Designing a minibinder against a Clostridioides difficile diguanylate cyclase domain

The target is a domain of a diguanylate cyclase domain-containing protein from Clostridioides difficile. Its site combines a largely hydrophobic sheet surface, an exposed strand edge and neighbouring helices.

Target sequence: DIVIGEYIVLIEIDNLKMIKVYEGHNVVDKILCYFVSLLNKELINSTSIIRLGGDEFIVIFSSDVDKNYVYSQLEALRENFLKVFSKYKYLSFSYGVDTVKRNLKLTIVELDKKMYKNKKKFDKNDY

Starting binder, 63 residues: MSNRGGKLYRVNYLVDGEPKEPMELLVKDLSIPLSSFARLLKTFTEVRYPGKKVEVSIEEVKQ

Folding the sequences together gives this model.
Amino acid sequence: DIVIGEYIVLIEIDNLKMIKVYEGHNVVDKILCYFVSLLNKELINSTSIIRLGGDEFIVIFSSDVDKNYVYSQLEALRENFLKVFSKYKYLSFSYGVDTVKRNLKLTIVELDKKMYKNKKKFDKNDY
Amino acid sequence: MSNRGGKLYRVNYLVDGEPKEPMELLVKDLSIPLSSFARLLKTFTEVRYPGKKVEVSIEEVKQ
């Protein structure tokens, strides 16, 4: 079973389908390769990095790390990603963070909501 | 295989009995059994595609 209390992170690269349409699959492949490289390099205390589909990732951190550390690593990762790919102005990623609970389905449902809330925060800032 | 400190796994999906393109996942340090890993992937996929029957098998890619 998955260890209850570990941090689980869901990450989605925003607008990657749009990049594929305008820039082609070679650019998308470069973005994905770099993102995987960045995850491995920057998320030092992660125990698992798991790619779901083309644009989504799961990252697991040990319960031994501080929650604020997880958030700080994800924000630093986002800053690096945005800097490297700044010429693709609509490219970003969104994430949700939670602890693994006994009900895995509920954990994932809530994680998905947190990721969507993170994404929505950036989308609605035009008011 | 790069020196990024991970193992490569091949994930095979059946969605409503139809095989999907296998995916290769890089896992830095697998702290859970493969069966738990498969259950995580199955559960996530089922949350994304409600009403679909999802089966997942995982194998380590060896050279």

All structures and outcomes here are computed, not measured. Initially, the binder's first helix lies against target residues including Ile50, Leu52, Leu104 and Ile108, with the preceding loop beside Thr47 and Ser48. Each design makes replacements in the binder and is compared with the parent sequence, the best so far.

What does D29T do in the binder's loop?

Prediction: The replacement is neutral. Asp29 has a hydrogen bond involving the backbone with target Ser48, whereas Thr29 pairs backbone to backbone with Thr47. One bond apparently substitutes for another, and the parent stays.

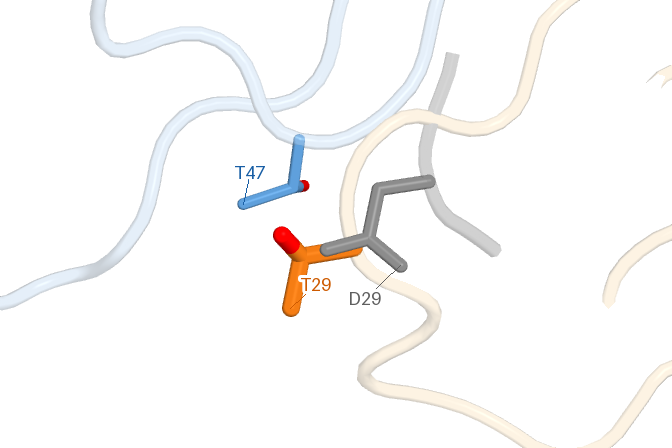
D29T beside target Thr47, with the old side chain gray, the new one orange and target residues blue. Dashes in these pictures mark polar contacts in a single prediction; the text follows the consensus of the predictions, so the two can differ.

How do the loop replacements K28A and D29L fare together?

Prediction: The modelled interaction gets stronger. Lys28 only grazes the target, but Ala28 contacts its Asn40 and Ile49. Leu29 rests against target Thr47 and Ser48, and both new residues form backbone hydrogen bonds with Ile49. Shedding two charges may let the loop settle closer, though neither replacement can be credited alone. Both are carried forward.

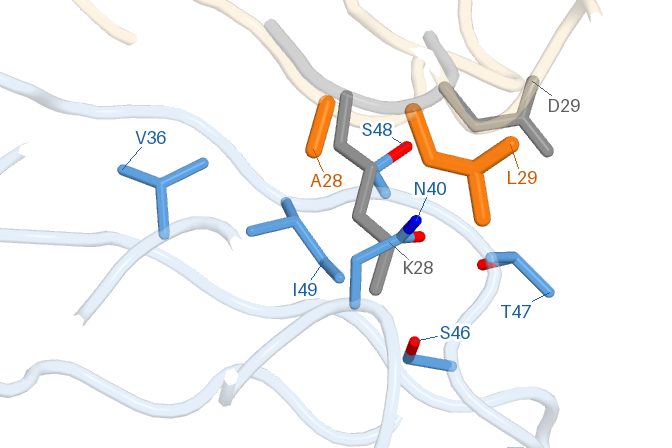
K28A and D29L near target Asn40, Thr47, Ser48 and Ile49, with the old binder laid onto the new pose.

Does R39A, in the first helix, matter?

Prediction: It is harmless. Arg39 leans on target Leu104, which alanine scarcely reaches, so that contact seems dispensable. The parent keeps arginine.

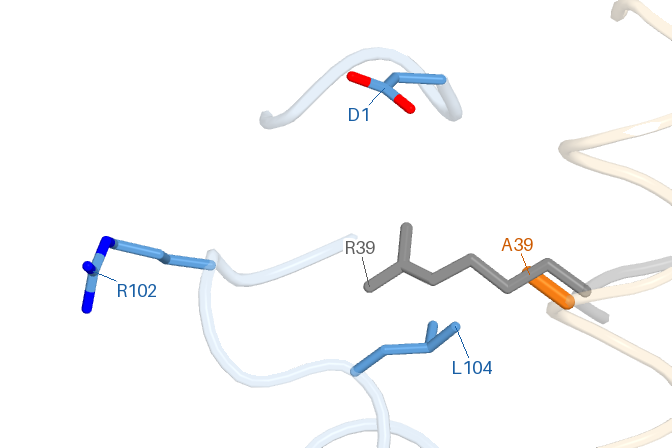
R39A near target Asp1, Arg102 and Leu104.

What follows from A28L in the loop?

Prediction: This design is expected to bind better. Leu28 keeps alanine's backbone bond and contact with target Ile49, while exchanging Asn40 for Val36. The larger side chain probably benefits from having two hydrophobic partners. This becomes the parent sequence.

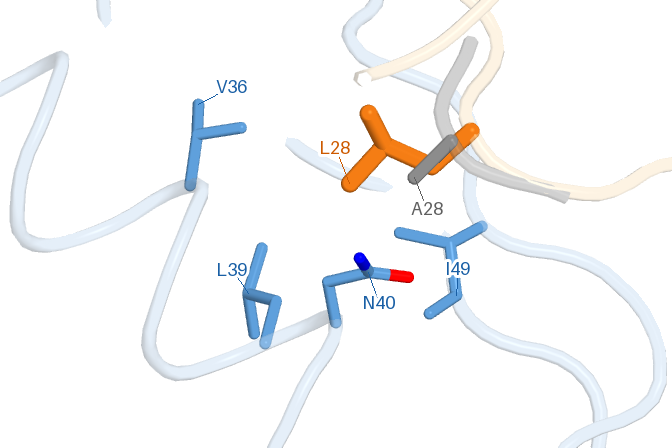
A28L among target Val36, Leu39, Asn40 and Ile49.

How does the first helix respond to F44I?

Prediction: The computed binding is essentially unchanged. Phe44 touches target Leu10, Leu52, Ile58 and Ile108, and isoleucine reaches all but Leu10. Binder Leu40 also loses target Leu104. A smaller hydrophobic group appears adequate, but is not adopted.

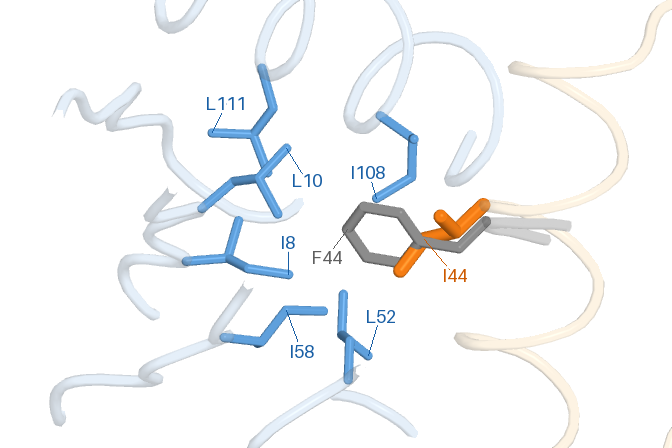
F44I facing target Leu10, Leu52, Ile58 and Ile108.

What about R39F in the same helix?

Prediction: The effect is neutral. In this parent, Arg39 merely brushes target Ile2 and Leu104. Phenylalanine sits against Leu104 without evident benefit, so arginine remains.

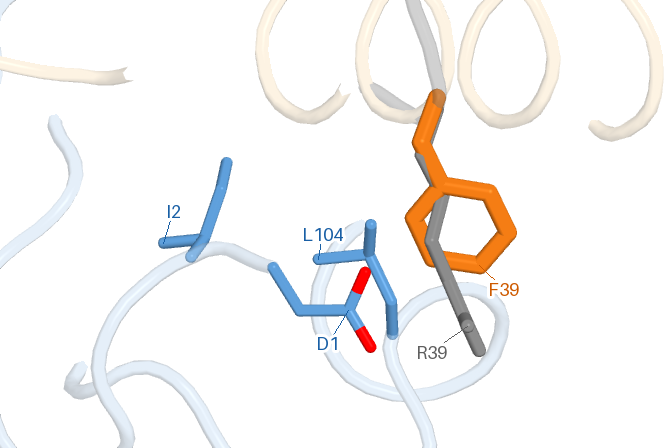
R39F near target Asp1, Ile2 and Leu104.

What happens with P33K, just before the helix?

Prediction: Modelled binding holds steady. Neither proline nor lysine engages target Asp1 closely, despite lysine's complementary charge. Binder Ser31 gains hydrogen bonds to target Thr47 and Ser48, while binder Ser36 loses its bond to Asp1, perhaps an even trade. Proline stays.

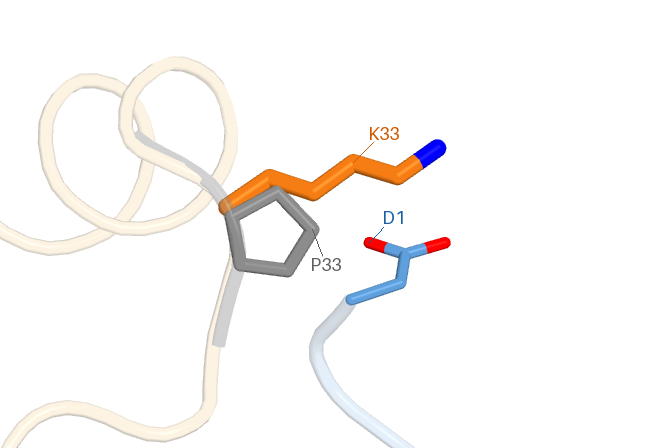
P33K near target Asp1.

How does L28F affect the loop?

Prediction: It is expected to destabilize the complex. Phe28 keeps target Val36 and adds Asn40, but loses both the packing and the backbone bond that leucine has with Ile49. In this pose, the ring may hold the loop away from the strand. Leucine is retained.

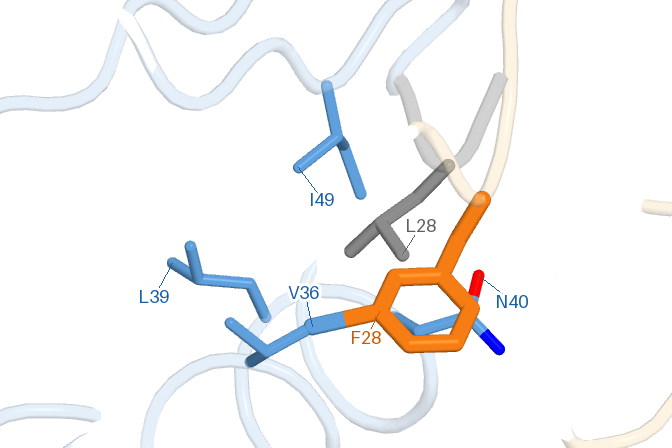
L28F among target Val36, Leu39, Asn40 and Ile49.

What is the effect of F44A in the helix?

Prediction: The replacement is harmless. Of phenylalanine's partners, alanine keeps only target Ile108, and binder Arg48 loses its salt bridge to Glu56. New contacts may compensate: binder Met23 reaches target Leu52, and binder Glu24 forms a backbone bond with Gly53. The parent is unchanged.

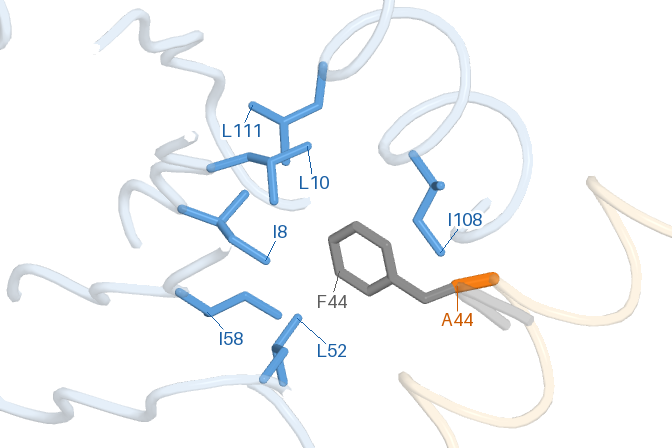
F44A facing target Leu10, Leu52, Ile58 and Ile108.

Does S31A alter the loop's contribution?

Prediction: It makes no appreciable difference. Alanine loses serine's side-chain hydrogen bond to target Thr47, yet preserves the packing there and the backbone bonds with Thr47 and Ser48. The hydroxyl seems unnecessary, although the parent keeps it.

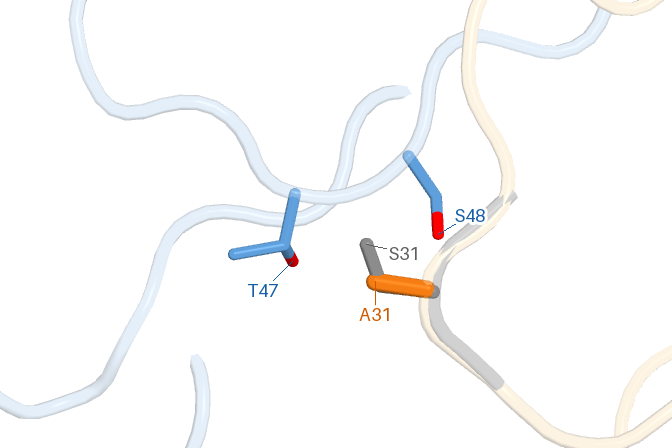
S31A beside target Thr47 and Ser48.

How does V47Y, late in the first helix, fare?

Prediction: The modelled interaction gets weaker. Valine nestles against target Lys105, Ile108 and Val109. Tyrosine keeps the latter two and hydrogen-bonds to Asp112, but loses Lys105. The ring may fit this helical surface less well, though the contacts alone do not settle why. Valine stays.

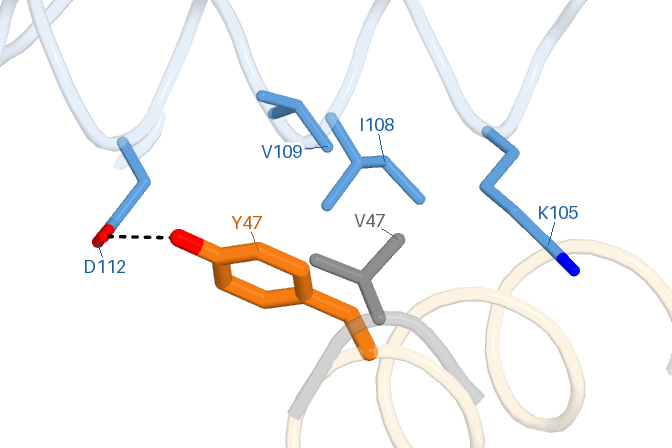
V47Y against target Lys105, Ile108, Val109 and Asp112.

What does F37Y do early in that helix?

Prediction: It is strongly beneficial. Tyr37 retains phenylalanine's contact with target Ile50 and adds packing and a hydrogen bond with Ser48. The pose shifts: binder Glu24 replaces Leu26 as the backbone partner of target Arg51, while binder Met23 and Leu25 meet target Leu52 and Ile50. The hydroxyl plausibly favors this new strand alignment. This design becomes the parent sequence.

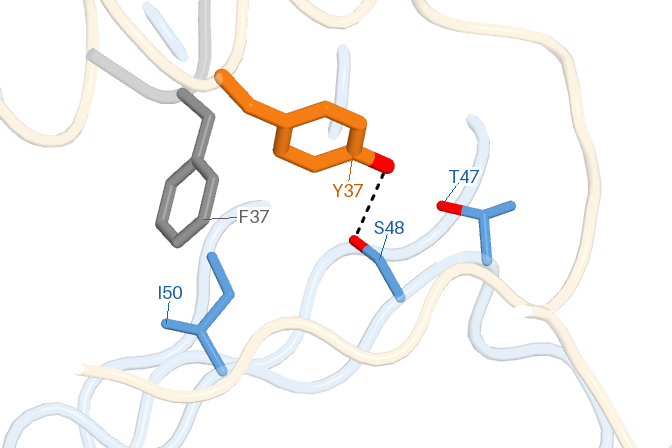
F37Y beside target Thr47, Ser48 and Ile50.

What comes of M23Y in the binder's second strand?

Prediction: The design is expected to bind far worse. Methionine lies against target Leu52, whereas tyrosine finds no lasting partner. The binder shifts, losing its backbone bonds from Glu24 to target Arg51 and from Leu26 to Ile49. A flexible side chain may fit where a rigid ring cannot. Methionine is kept.

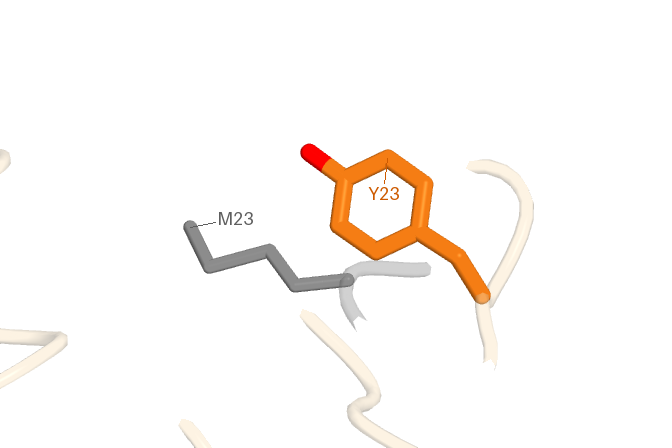
M23Y, with the old binder laid onto the new pose and no target residue close enough to draw.

How do L25N in that strand and S31K in the loop act together?

Prediction: They are highly deleterious. Leu25 covers target Ile50, but Asn25 only skims Arg51, Leu52 and Gly53. Lys31 engages target Thr47 and Ser48 more than serine does, yet the pose moves and the backbone bonds of binder Glu24 and Leu26 disappear. Lost hydrophobic cover is a plausible cause, but the replacements are not tested separately. Neither is kept.

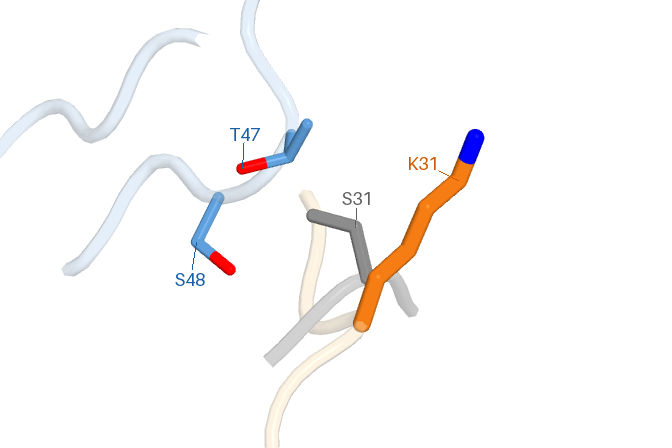
S31K near target Thr47 and Ser48, with the old binder laid onto the new pose.

What results from combining L28F in the loop with F44L in the helix?

Prediction: The pair is neutral. Phe28 preserves leucine's backbone bond with target Thr47 and contacts with Thr47 and Ile49, adding Asn40 and Ser48. Leu44 keeps target Leu52 and Ile108 but loses Leu10 and Ile58. The present pose may accommodate the ring at 28 better than the earlier one, or the effects may cancel. The parent stands.

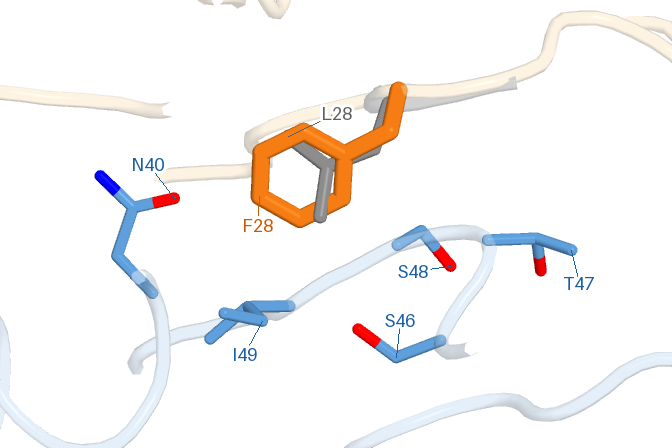
L28F among target Asn40, Ser46, Thr47, Ser48 and Ile49.

How does the second strand respond to L26E?

Prediction: The modelled interaction gets much weaker. Leu26 pairs with the backbone of target Ile49, while glutamate makes no persistent contact. The pose shifts, and binder residues 23 to 25 lose their former partners. Leucine's bond uses only its backbone, so the effect may be indirect, perhaps because glutamate favors strand geometry less. Leucine remains.

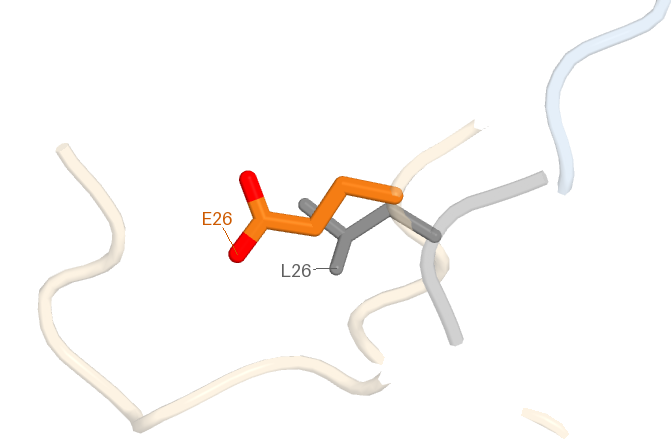
L26E, with the old binder laid onto the new pose and no target residue close enough to draw.

What do E24D and L26Q do together in that strand?

Prediction: They greatly destabilize the modelled complex. The backbone bonds of Glu24 to target Arg51 and Leu26 to Ile49 both vanish as the binder moves. Asp24 has no stable contact, and Gln26 hardly reaches Arg51. Aspartate's low strand propensity or polarity at 26 could contribute, but their shares are unknown. Both are discarded.

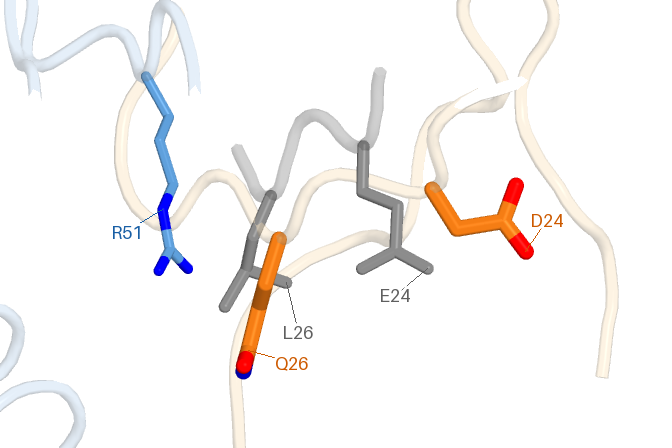
E24D and L26Q near target Arg51, with the old binder laid onto the new pose.

The best design overall carries K28L, D29L and F37Y. It is predicted to bind far better than the start, with a confidently modelled interface.

Final sequence: MSNRGGKLYRVNYLVDGEPKEPMELLVLLLSIPLSSYARLLKTFTEVRYPGKKVEVSIEEVKQ

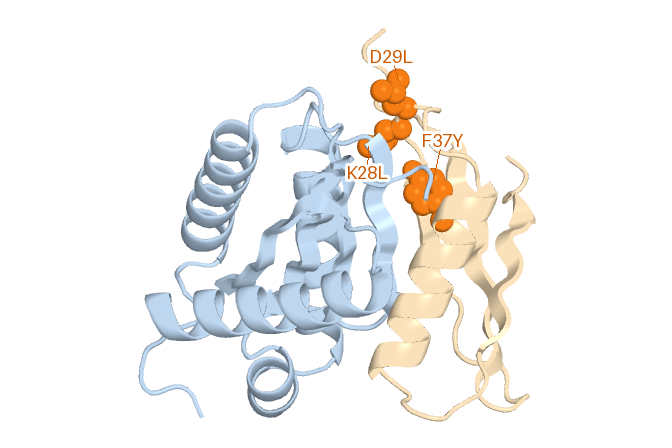
The final complex, with the target pale blue, the binder pale orange and side chains that differ from the start as orange spheres.

The predictions favor a binder that pairs with the target's strand edge, using the backbones of Glu24, Leu26, Leu28 and Leu29 to meet target Arg51, Ile49 and Thr47. Hydrophobic Met23 and Leu25 cover target Leu52 and Ile50, and leucine suits binder positions 28 and 29. Binder position 37 favors tyrosine, whose ring meets target Ile50 while it hydrogen-bonds to Ser48.

Along the binder helix, Leu40, Thr43, Phe44 and Val47 cover the hydrophobic patch around target Leu104 and Ile108, and Arg48 forms salt bridges with target Glu56 and Asp112. Binder positions 33, 39 and 44 tolerate the replacements tried, as does 31 with alanine. The predictions argue against tyrosine at binder position 23 or 47, glutamate at 26 and, in the earlier pose, phenylalanine at 28. More broadly, they discourage polar replacements in the pairing strand, although several are seen only in combination.